# Shaping a minibinder for a MarR family regulator

The target is a MarR family transcriptional regulator from Erythrobacteraceae.

Target sequence: MSEPFGLPTGSLTVMALVEANPGSSQAALATQAGITGPSLVGILDELEKRGLVRRERSPTDRRRNMLVLTDEGKAMSERLFTAVDAIETPIREALGKEDYAQLIAALERAIAACVEGEDGR

Starting binder sequence: QRPPRSIFGALRELQRALARRPGTSNSKIQRAIIQVFQAFDQMLMSRLDADDDDDDDDGADAIIDALRRLFEALRRA

Modelled complex:
């Protein structure tokens, strides 16, 4: 098992998806992630075992389970992203300041476009 | 004055923003973001295995490649 977090590879990815899509089903997340259902199930099973994710039955469709982060899952997600920020330095050095700045600017423009699209540009 | 947003802070916000707009032509961007997270996931979790002797740059190469693909997807959007 990995030591600093004790989580399987894929855990950051899955938790980020659940965080961004609260209440989504496993099938919806697998489609968005472009990963197989069995791979996703394995990661979710481990995260649920650790109390980081829970499955809730939909109040309108009892055959569907909806995925949410627990409070512990939200806290772990923040720890993972903090650790990722600490790794960002080698990334920035490899990209160079100009390419790094252009990447951040492109991400910011894409975020703004999603918001402005709502206003009917 | 606010500090600059990190790559991952921006990725988390973009992922949330894209989730609010289902059915847009953003699927390539969403997949490219996920590939970046997957590359970081692999680097972050495998650094625990002491393959870390000085080969941590291999994880950075995978992340750079994923970021390049994301940048191209953003430019086309």
């Amino acid at each position: 098992m990995s030591e600093p977090f004790g989580l399987p590879t894929g855990s950051l990815t899955v938790m980020a998806l659940v965080e961004a899509n609260p209440g989504s089903s496993q099938a919806a997340l697998a489609t968005q992630a472009g990963i197989t259902g069995p791979s996703l199930v394995g990661i979710l099973d481990e995260l649920e075992k650790r109390g980081l994710v829970r499955r809730e039955r939909s109040p309108t469709d009892r055959r569907r389970n909806m995925l949410v982060l627990t409070d512990e899952g939200k806290a772990m997600s923040e720890r993972l992203f903090t650790a990722v920020d600490a790794i960002e330095t080698p990334i920035r050095e490899a990209l160079g300041k100009e390419d790094y700045a252009q990447l951040i600017a492109a991400l910011e423009r894409a975020i703004a476009a999603c918001v402005e699209g709502e206003d009917g540009r | 004055q606010r500090p600059p947003r990190s790559i991952f802070g921006a990725l988390r916000e973009l992922q949330r923003a894209l989730a609010r707009r289902p059915g847009t032509s953003n699927s390539k961007i969403q997949r490219a973001i996920i590939q970046v997270f997957q590359a970081f996931d692999q680097m972050l979790m495998s650094r625990l295995d002491a393959d870390d002797d000085d080969d941590d740059d291999d994880g950075a190469d995978a992340i750079i490649d994923a970021l390049r693909r994301l940048f191209e997807a953003l430019r086309r959007a």

All structures and binding outcomes described here are computed predictions, not measurements.

## Round 1: Leu18Phe and Leu74Met

Binder Leu18, in helix 1, touches target Cys114, while Leu74, in helix 3, lies against target Ala106 and Leu107. If you make Leu18Phe and Leu74Met, predicted binding stays about level. Phe18 keeps the cysteine contact and Met74 moves to target Ala110, apparently trading one nonpolar fit for another. The starting design remains the running best.

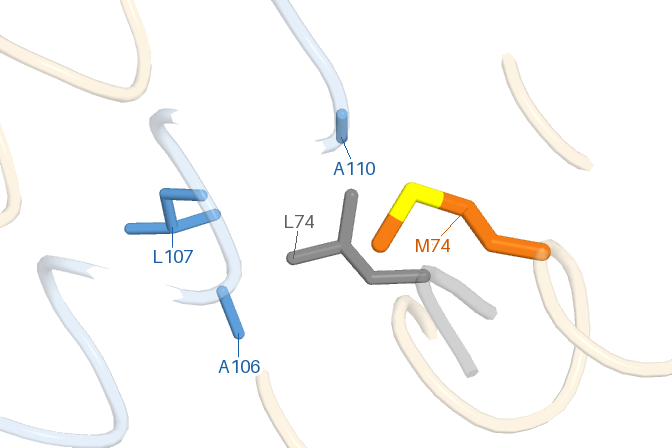
Leu74Met beside target Ala106, Leu107 and Ala110, with the old side chain gray, the new one orange and target residues blue. In every panel, a dashed line is a polar contact in that particular model; only those that persist from model to model count as bonds in the text.

## Round 2: Arg21His and Phe40Tyr

Binder loop residue Arg21 touches target Cys114, and Phe40, in helix 2, meets target Val84 and Ile91. With Arg21His and Phe40Tyr in place, the binder is predicted to outperform the running best, and both swaps are kept. His21 stays on the cysteine, while Tyr40 rests on target Val84 and Ile87. The tyrosine ring may sit better on this nonpolar patch, but either swap could be responsible.

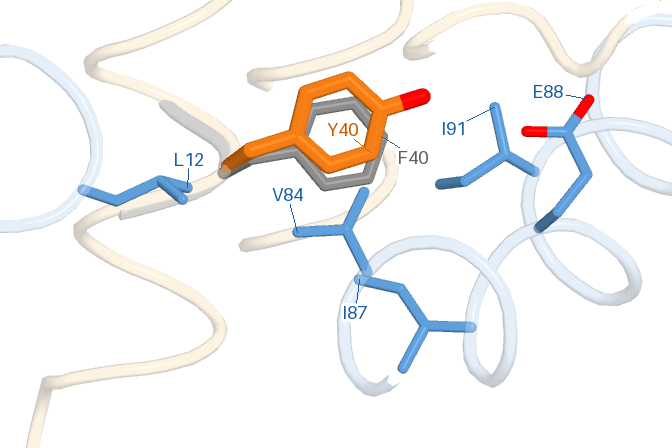
Phe40Tyr among target Val84, Ile87 and Ile91.

## Round 3: Met43Arg and Leu67Thr

Binder Met43, in helix 2, contacts target Ile87, and Leu67, in helix 3, contacts target Leu103. Swapping in Met43Arg and Leu67Thr leaves a weaker predicted binder, so both are dropped. Each new residue keeps its partner. Putting a charge or a hydroxyl against these hydrocarbon side chains probably carries a desolvation cost, though the two effects cannot be separated.

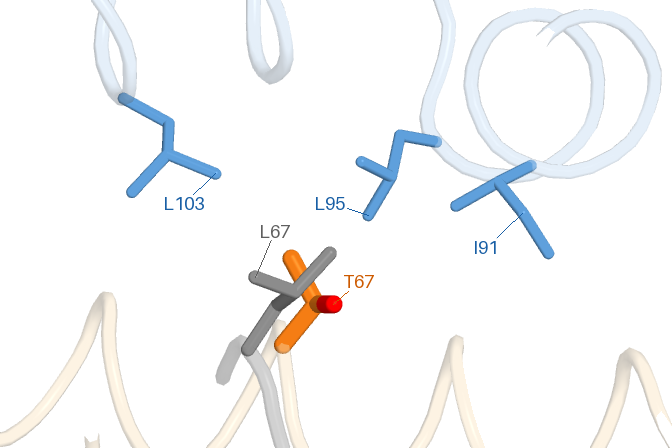
Leu67Thr near target Ile91, Leu95 and Leu103.

## Round 4: Ile7Thr

Binder Ile7, in helix 1, nestles against target Glu88, Tyr100 and Leu103, and its backbone hydrogen-bonds to that glutamate. If you make Ile7Thr, computed binding holds steady, and the swap is not kept. Thr7 retains the backbone bond and adds a side-chain bond to target Glu88, which may offset the packing it loses.

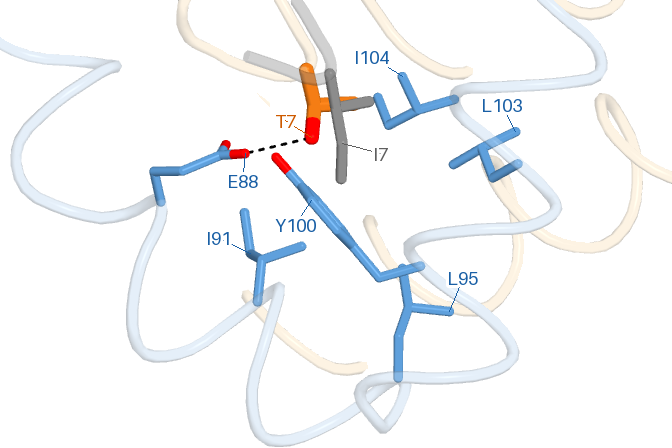
Ile7Thr with target Glu88, Tyr100 and Leu103.

## Round 5: Phe37Met and Gln42Ala

In binder helix 2, Phe37 lies on target Thr13 and Ala16, while Gln42 grazes target Thr9. With Phe37Met and Gln42Ala in place, the binder is predicted to match the running best, which stands. Met37 touches target Ala16 and makes a backbone hydrogen bond to target Thr13, while Ala42 remains peripheral. A flexible nonpolar chain seems able to replace the ring.

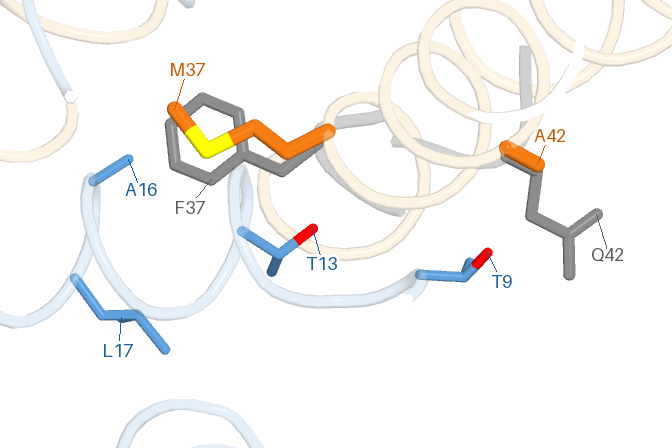
Phe37Met and Gln42Ala near target Thr9, Thr13 and Ala16.

## Round 6: Pro4Thr

Pro4, in the binder's opening loop, only brushes target Tyr100. Swapping in Pro4Thr gives an equally good predicted binder, and proline stays. Thr4 finds no lasting partner, suggesting that this position contributes little to recognition.

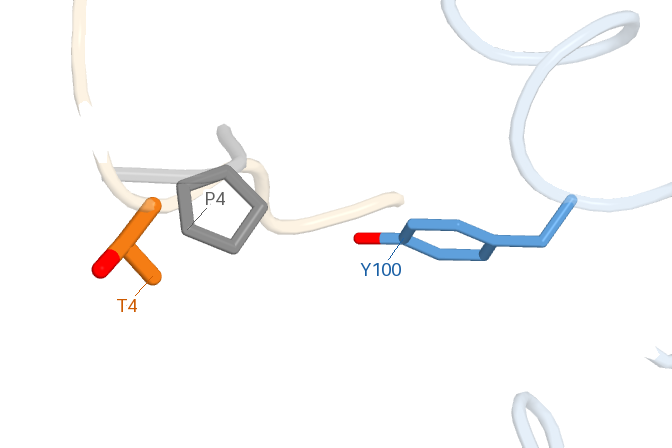
Pro4Thr and target Tyr100.

## Round 7: Ala60Leu

Binder Ala60, in helix 3, scarcely reaches target Ile91. If you make Ala60Leu, predicted binding goes up, and the swap joins the running best. Leu60 settles against target Pro90 and Ile91, and binder Ile64 also gains contact with that isoleucine. The longer side chain probably buries nonpolar surface that a lone methyl group leaves exposed.

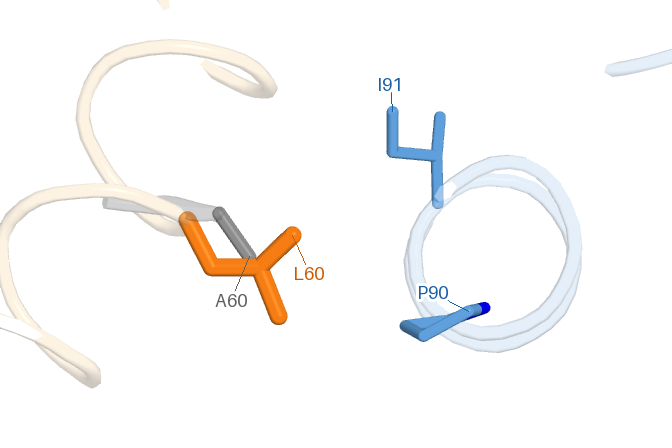
Ala60Leu beside target Pro90 and Ile91.

## Round 8: Arg12Tyr and Ala17Met

In binder helix 1, Arg12 forms salt bridges with target Glu19 and Glu78 and leans on target Phe81, while Ala17 touches target Cys114. With Arg12Tyr and Ala17Met in place, the binder is predicted to underperform the running best, and neither is kept.

Tyr12 meets target Ala16, Ala20 and Phe81 and hydrogen-bonds to the Ala20 backbone. Met17 touches target Cys114 and Val115. The salt bridges from position 12 vanish, as does one between binder Arg16 and target Glu19. Those losses may outweigh a new bridge from binder Arg20 to target Glu118, although the methionine could also contribute.

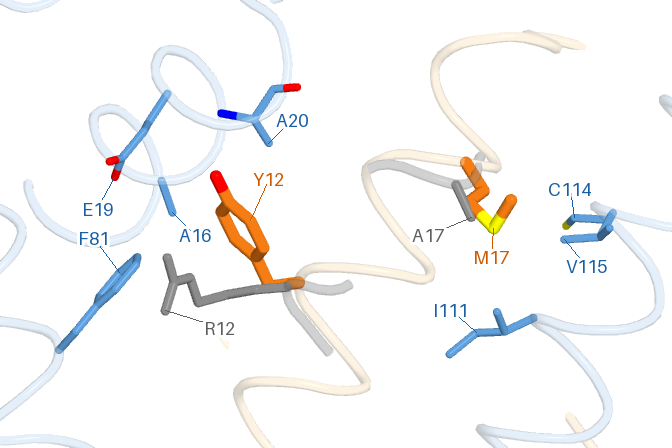
Arg12Tyr and Ala17Met with target Glu19, Ala20, Phe81, Cys114 and Val115.

## Round 9: Phe8Ala and Gln42Asp

Binder Phe8, in helix 1, rests on target Phe81 and Val84, and Gln42, in helix 2, skims target Thr9. Swapping in Phe8Ala and Gln42Asp leaves predicted affinity about the same, so the running best is unchanged. Ala8 still reaches both partners and Asp42 stays marginal, suggesting that the large ring is dispensable.

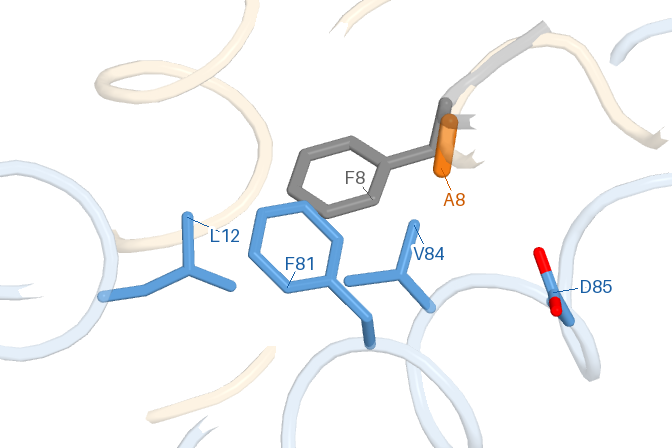
Phe8Ala facing target Phe81 and Val84.

## Round 10: Phe8Tyr and Leu18Lys

In binder helix 1, Phe8 contacts target Phe81 and Val84, and Leu18 contacts target Cys114. If you make Phe8Tyr and Leu18Lys, modelled binding stays put, and neither swap is adopted. Tyr8 adds target Leu12 to its partners, while Lys18 largely withdraws from the cysteine. Both positions may be tolerant, or a gain and a loss may cancel.

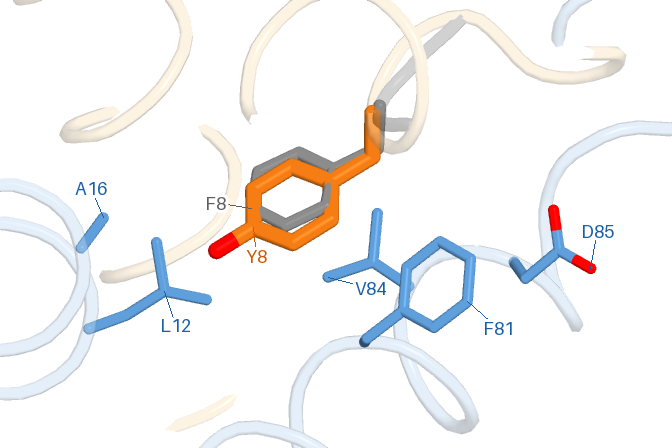
Phe8Tyr near target Leu12, Phe81 and Val84.

## Round 11: Ala10Trp and Leu44Phe

Binder Ala10, in helix 1, touches target Leu107, and Leu44, in helix 2, touches target Ala83. With Ala10Trp and Leu44Phe in place, the binder is predicted to beat the running best, and both are carried forward. Trp10 spreads across target Ile104, Leu107, Glu108 and Ile111, while Phe44 covers target Ala83, Val84 and Ile87. The broad rings plausibly shield more of these largely nonpolar helical faces from water, though their separate contributions are unknown.

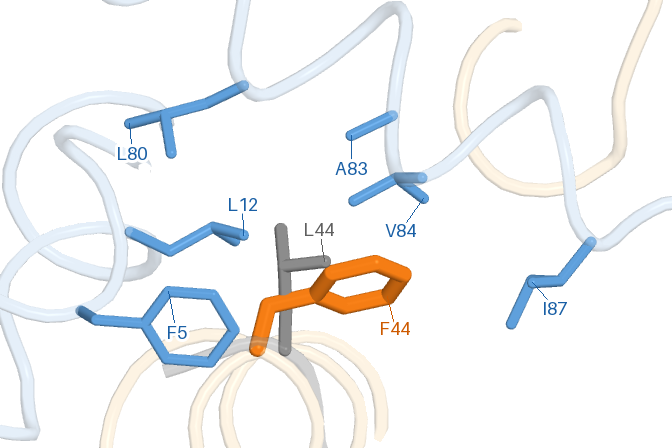
Leu44Phe beside target Ala83, Val84 and Ile87.

## Round 12: Met43Phe

Binder Met43, in helix 2, leans on target Ile87. Swapping in Met43Phe yields a binder expected to be about as good, and methionine stays. The ring meets the same isoleucine and gains no other partner, so its bulk seems to offer nothing extra.

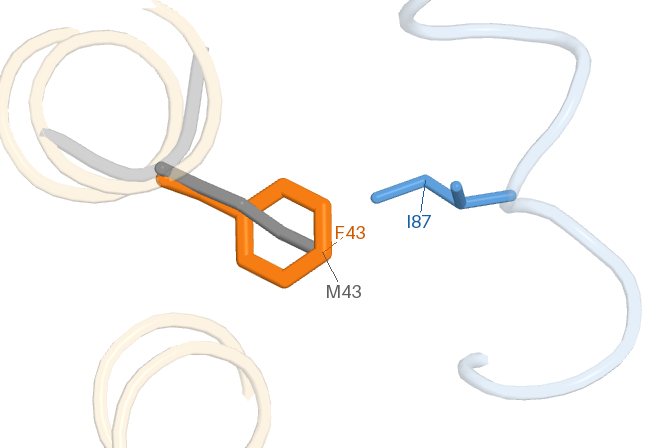
Met43Phe and target Ile87.

## Round 13: Leu11Val and Ala17Ser

In binder helix 1, Leu11 lightly brushes target Leu107, and Ala17 sits against target Ile111 and Cys114. If you make Leu11Val and Ala17Ser, predicted binding hardly moves, and both are set aside. Val11 makes firmer contact with the leucine, while Ser17 keeps only the cysteine. These small changes in packing may balance.

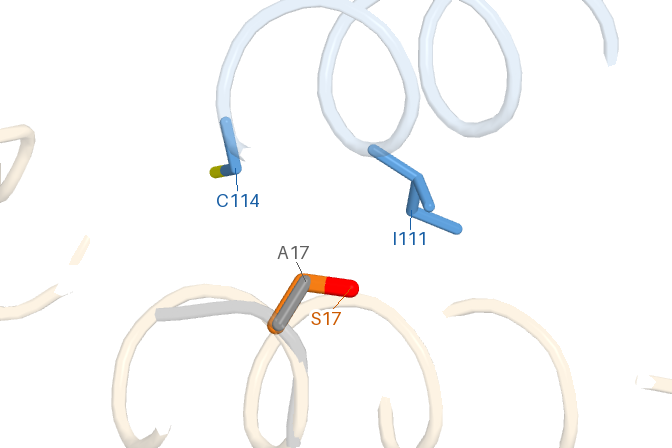
Ala17Ser beside target Ile111 and Cys114.

## Round 14: Leu14Val

Binder Leu14, in helix 1, contacts target Ala110 and Ile111. With Leu14Val in place, the binder is computed to match the running best, so leucine remains. Val14 touches target Leu107 and Ile111, apparently finding a comparable fit on the same hydrophobic face.

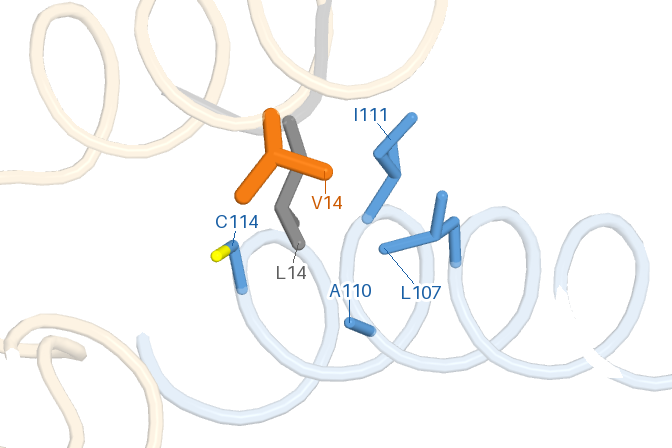
Leu14Val among target Leu107, Ala110 and Ile111.

## Round 15: Gly23Tyr and Asp41Leu

The backbone of binder loop residue Gly23 hydrogen-bonds to target Glu118. Binder Asp41, in helix 2, hydrogen-bonds to the backbone of target Gly10, Ser11, Leu12 and Thr13, and to the Thr13 side chain. Swapping in Gly23Tyr and Asp41Leu leaves a weaker predicted binder, and both are discarded.

The binder shifts on the target. Tyr23 only grazes target Gly117 and Glu118, while Leu41 meets target Leu7 and Leu80. Leucine cannot accept hydrogen bonds as a carboxylate does, which is a likely cause, but replacing the flexible glycine may matter too.

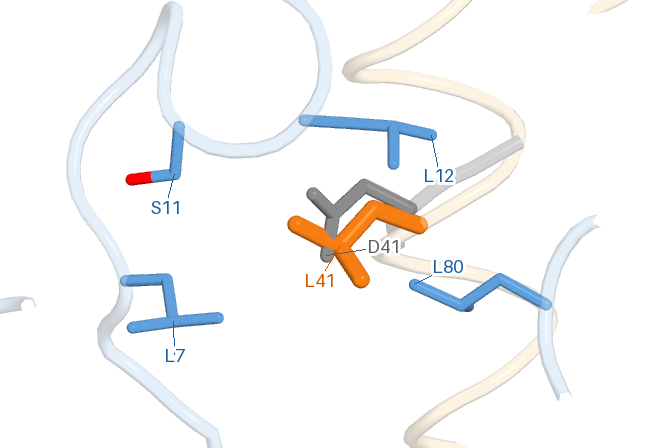
Asp41Leu near target Leu7, Ser11, Leu12 and Leu80, with the old binder superimposed on the new pose.

## Round 16: Ala17Asp

Binder Ala17, in helix 1, lies against target Ile111 and Cys114. If you make Ala17Asp, predicted binding goes down, and alanine stays. Asp17 keeps only the cysteine, and binder loop residues His21 and Thr24 lose target contacts. Serine also gave up the isoleucine in round 13 without a net penalty, so the likelier problem is charge beside a nonpolar patch, perhaps compounded by the loosened loop.

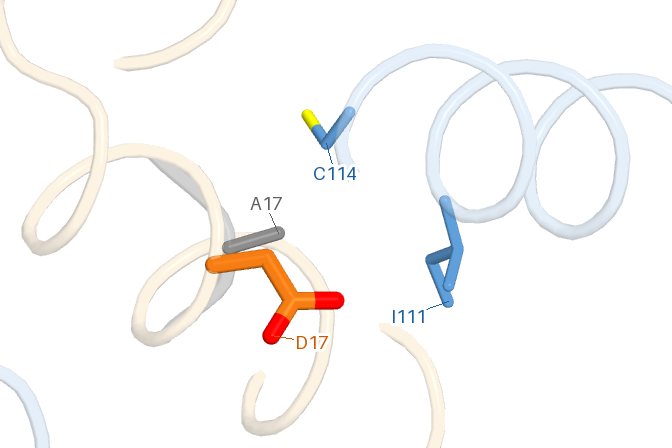
Ala17Asp beside target Ile111 and Cys114.

## Round 17: Ile34Met and Phe71Trp

Binder Ile34, in helix 2, touches target Leu17, Gln32 and Ala33, while Phe71, in helix 3, touches target Gln102, Leu103 and Ala106. With Ile34Met and Phe71Trp in place, the binder is predicted to equal the running best, and neither is retained. Met34 keeps the same partners, and Trp71 exchanges target Ala106 for Asp99, seemingly moving the packing without improving it.

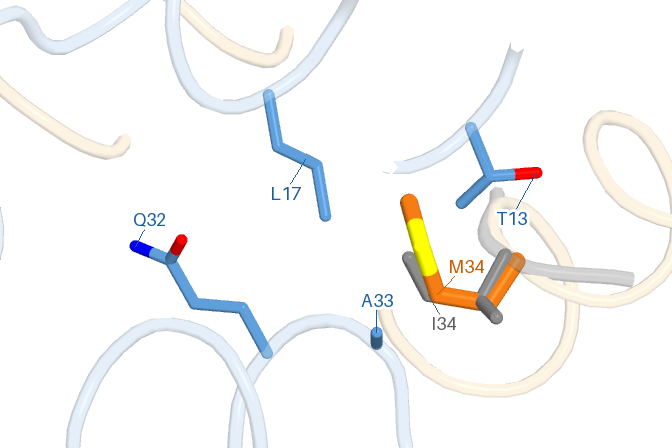
Ile34Met among target Leu17, Gln32 and Ala33.

## The final design

The overall best is the design from round 11, which carries Ala10Trp, Arg21His, Phe40Tyr, Leu44Phe and Ala60Leu. It is predicted to be a far better binder than the starting design, and its interface is modelled with confidence.

Final binder sequence: QRPPRSIFGWLRELQRALARHPGTSNSKIQRAIIQVFQAYDQMFMSRLDADDDDDDDDGLDAIIDALRRLFEALRRA

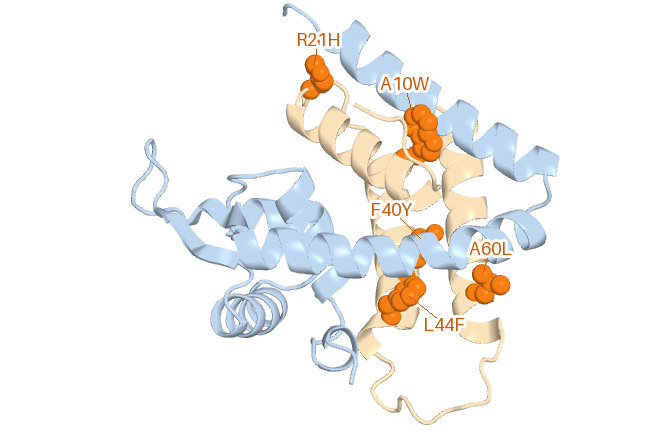
The final complex, with the target pale blue, the binder pale orange and side chains that differ from the start as orange spheres.

## What this target wants from a binder

The predictions favor generous coverage of the target's nonpolar helical faces. The clearest case is leucine at binder position 60, against target Pro90 and Ile91. Aromatic residues at binder positions 40 and 44 cover the patch around target Val84 and Ile87, and tryptophan at position 10 spans target Ile104 to Ile111. Each of these three, like binder His21 beside target Cys114, is supported only as half of a pair. Bulk alone is not enough: phenylalanine at binder position 43 reaches nothing new and brings no predicted gain.

They also favor keeping the polar anchors: binder Asp41 against the target backbone from Gly10 to Thr13, Arg12 and Arg16 beside target Glu19, and Gly23 near target Glu118. This evidence also comes from paired swaps.

Binder position 17 appears best kept small and uncharged, and positions 43 and 67 nonpolar, while positions 4, 8, 18 and 42 accept varied side chains. The changes to avoid, on these predictions, are placing charge against the hydrophobic patches and giving up salt bridges or a hydrogen-bond network for extra packing.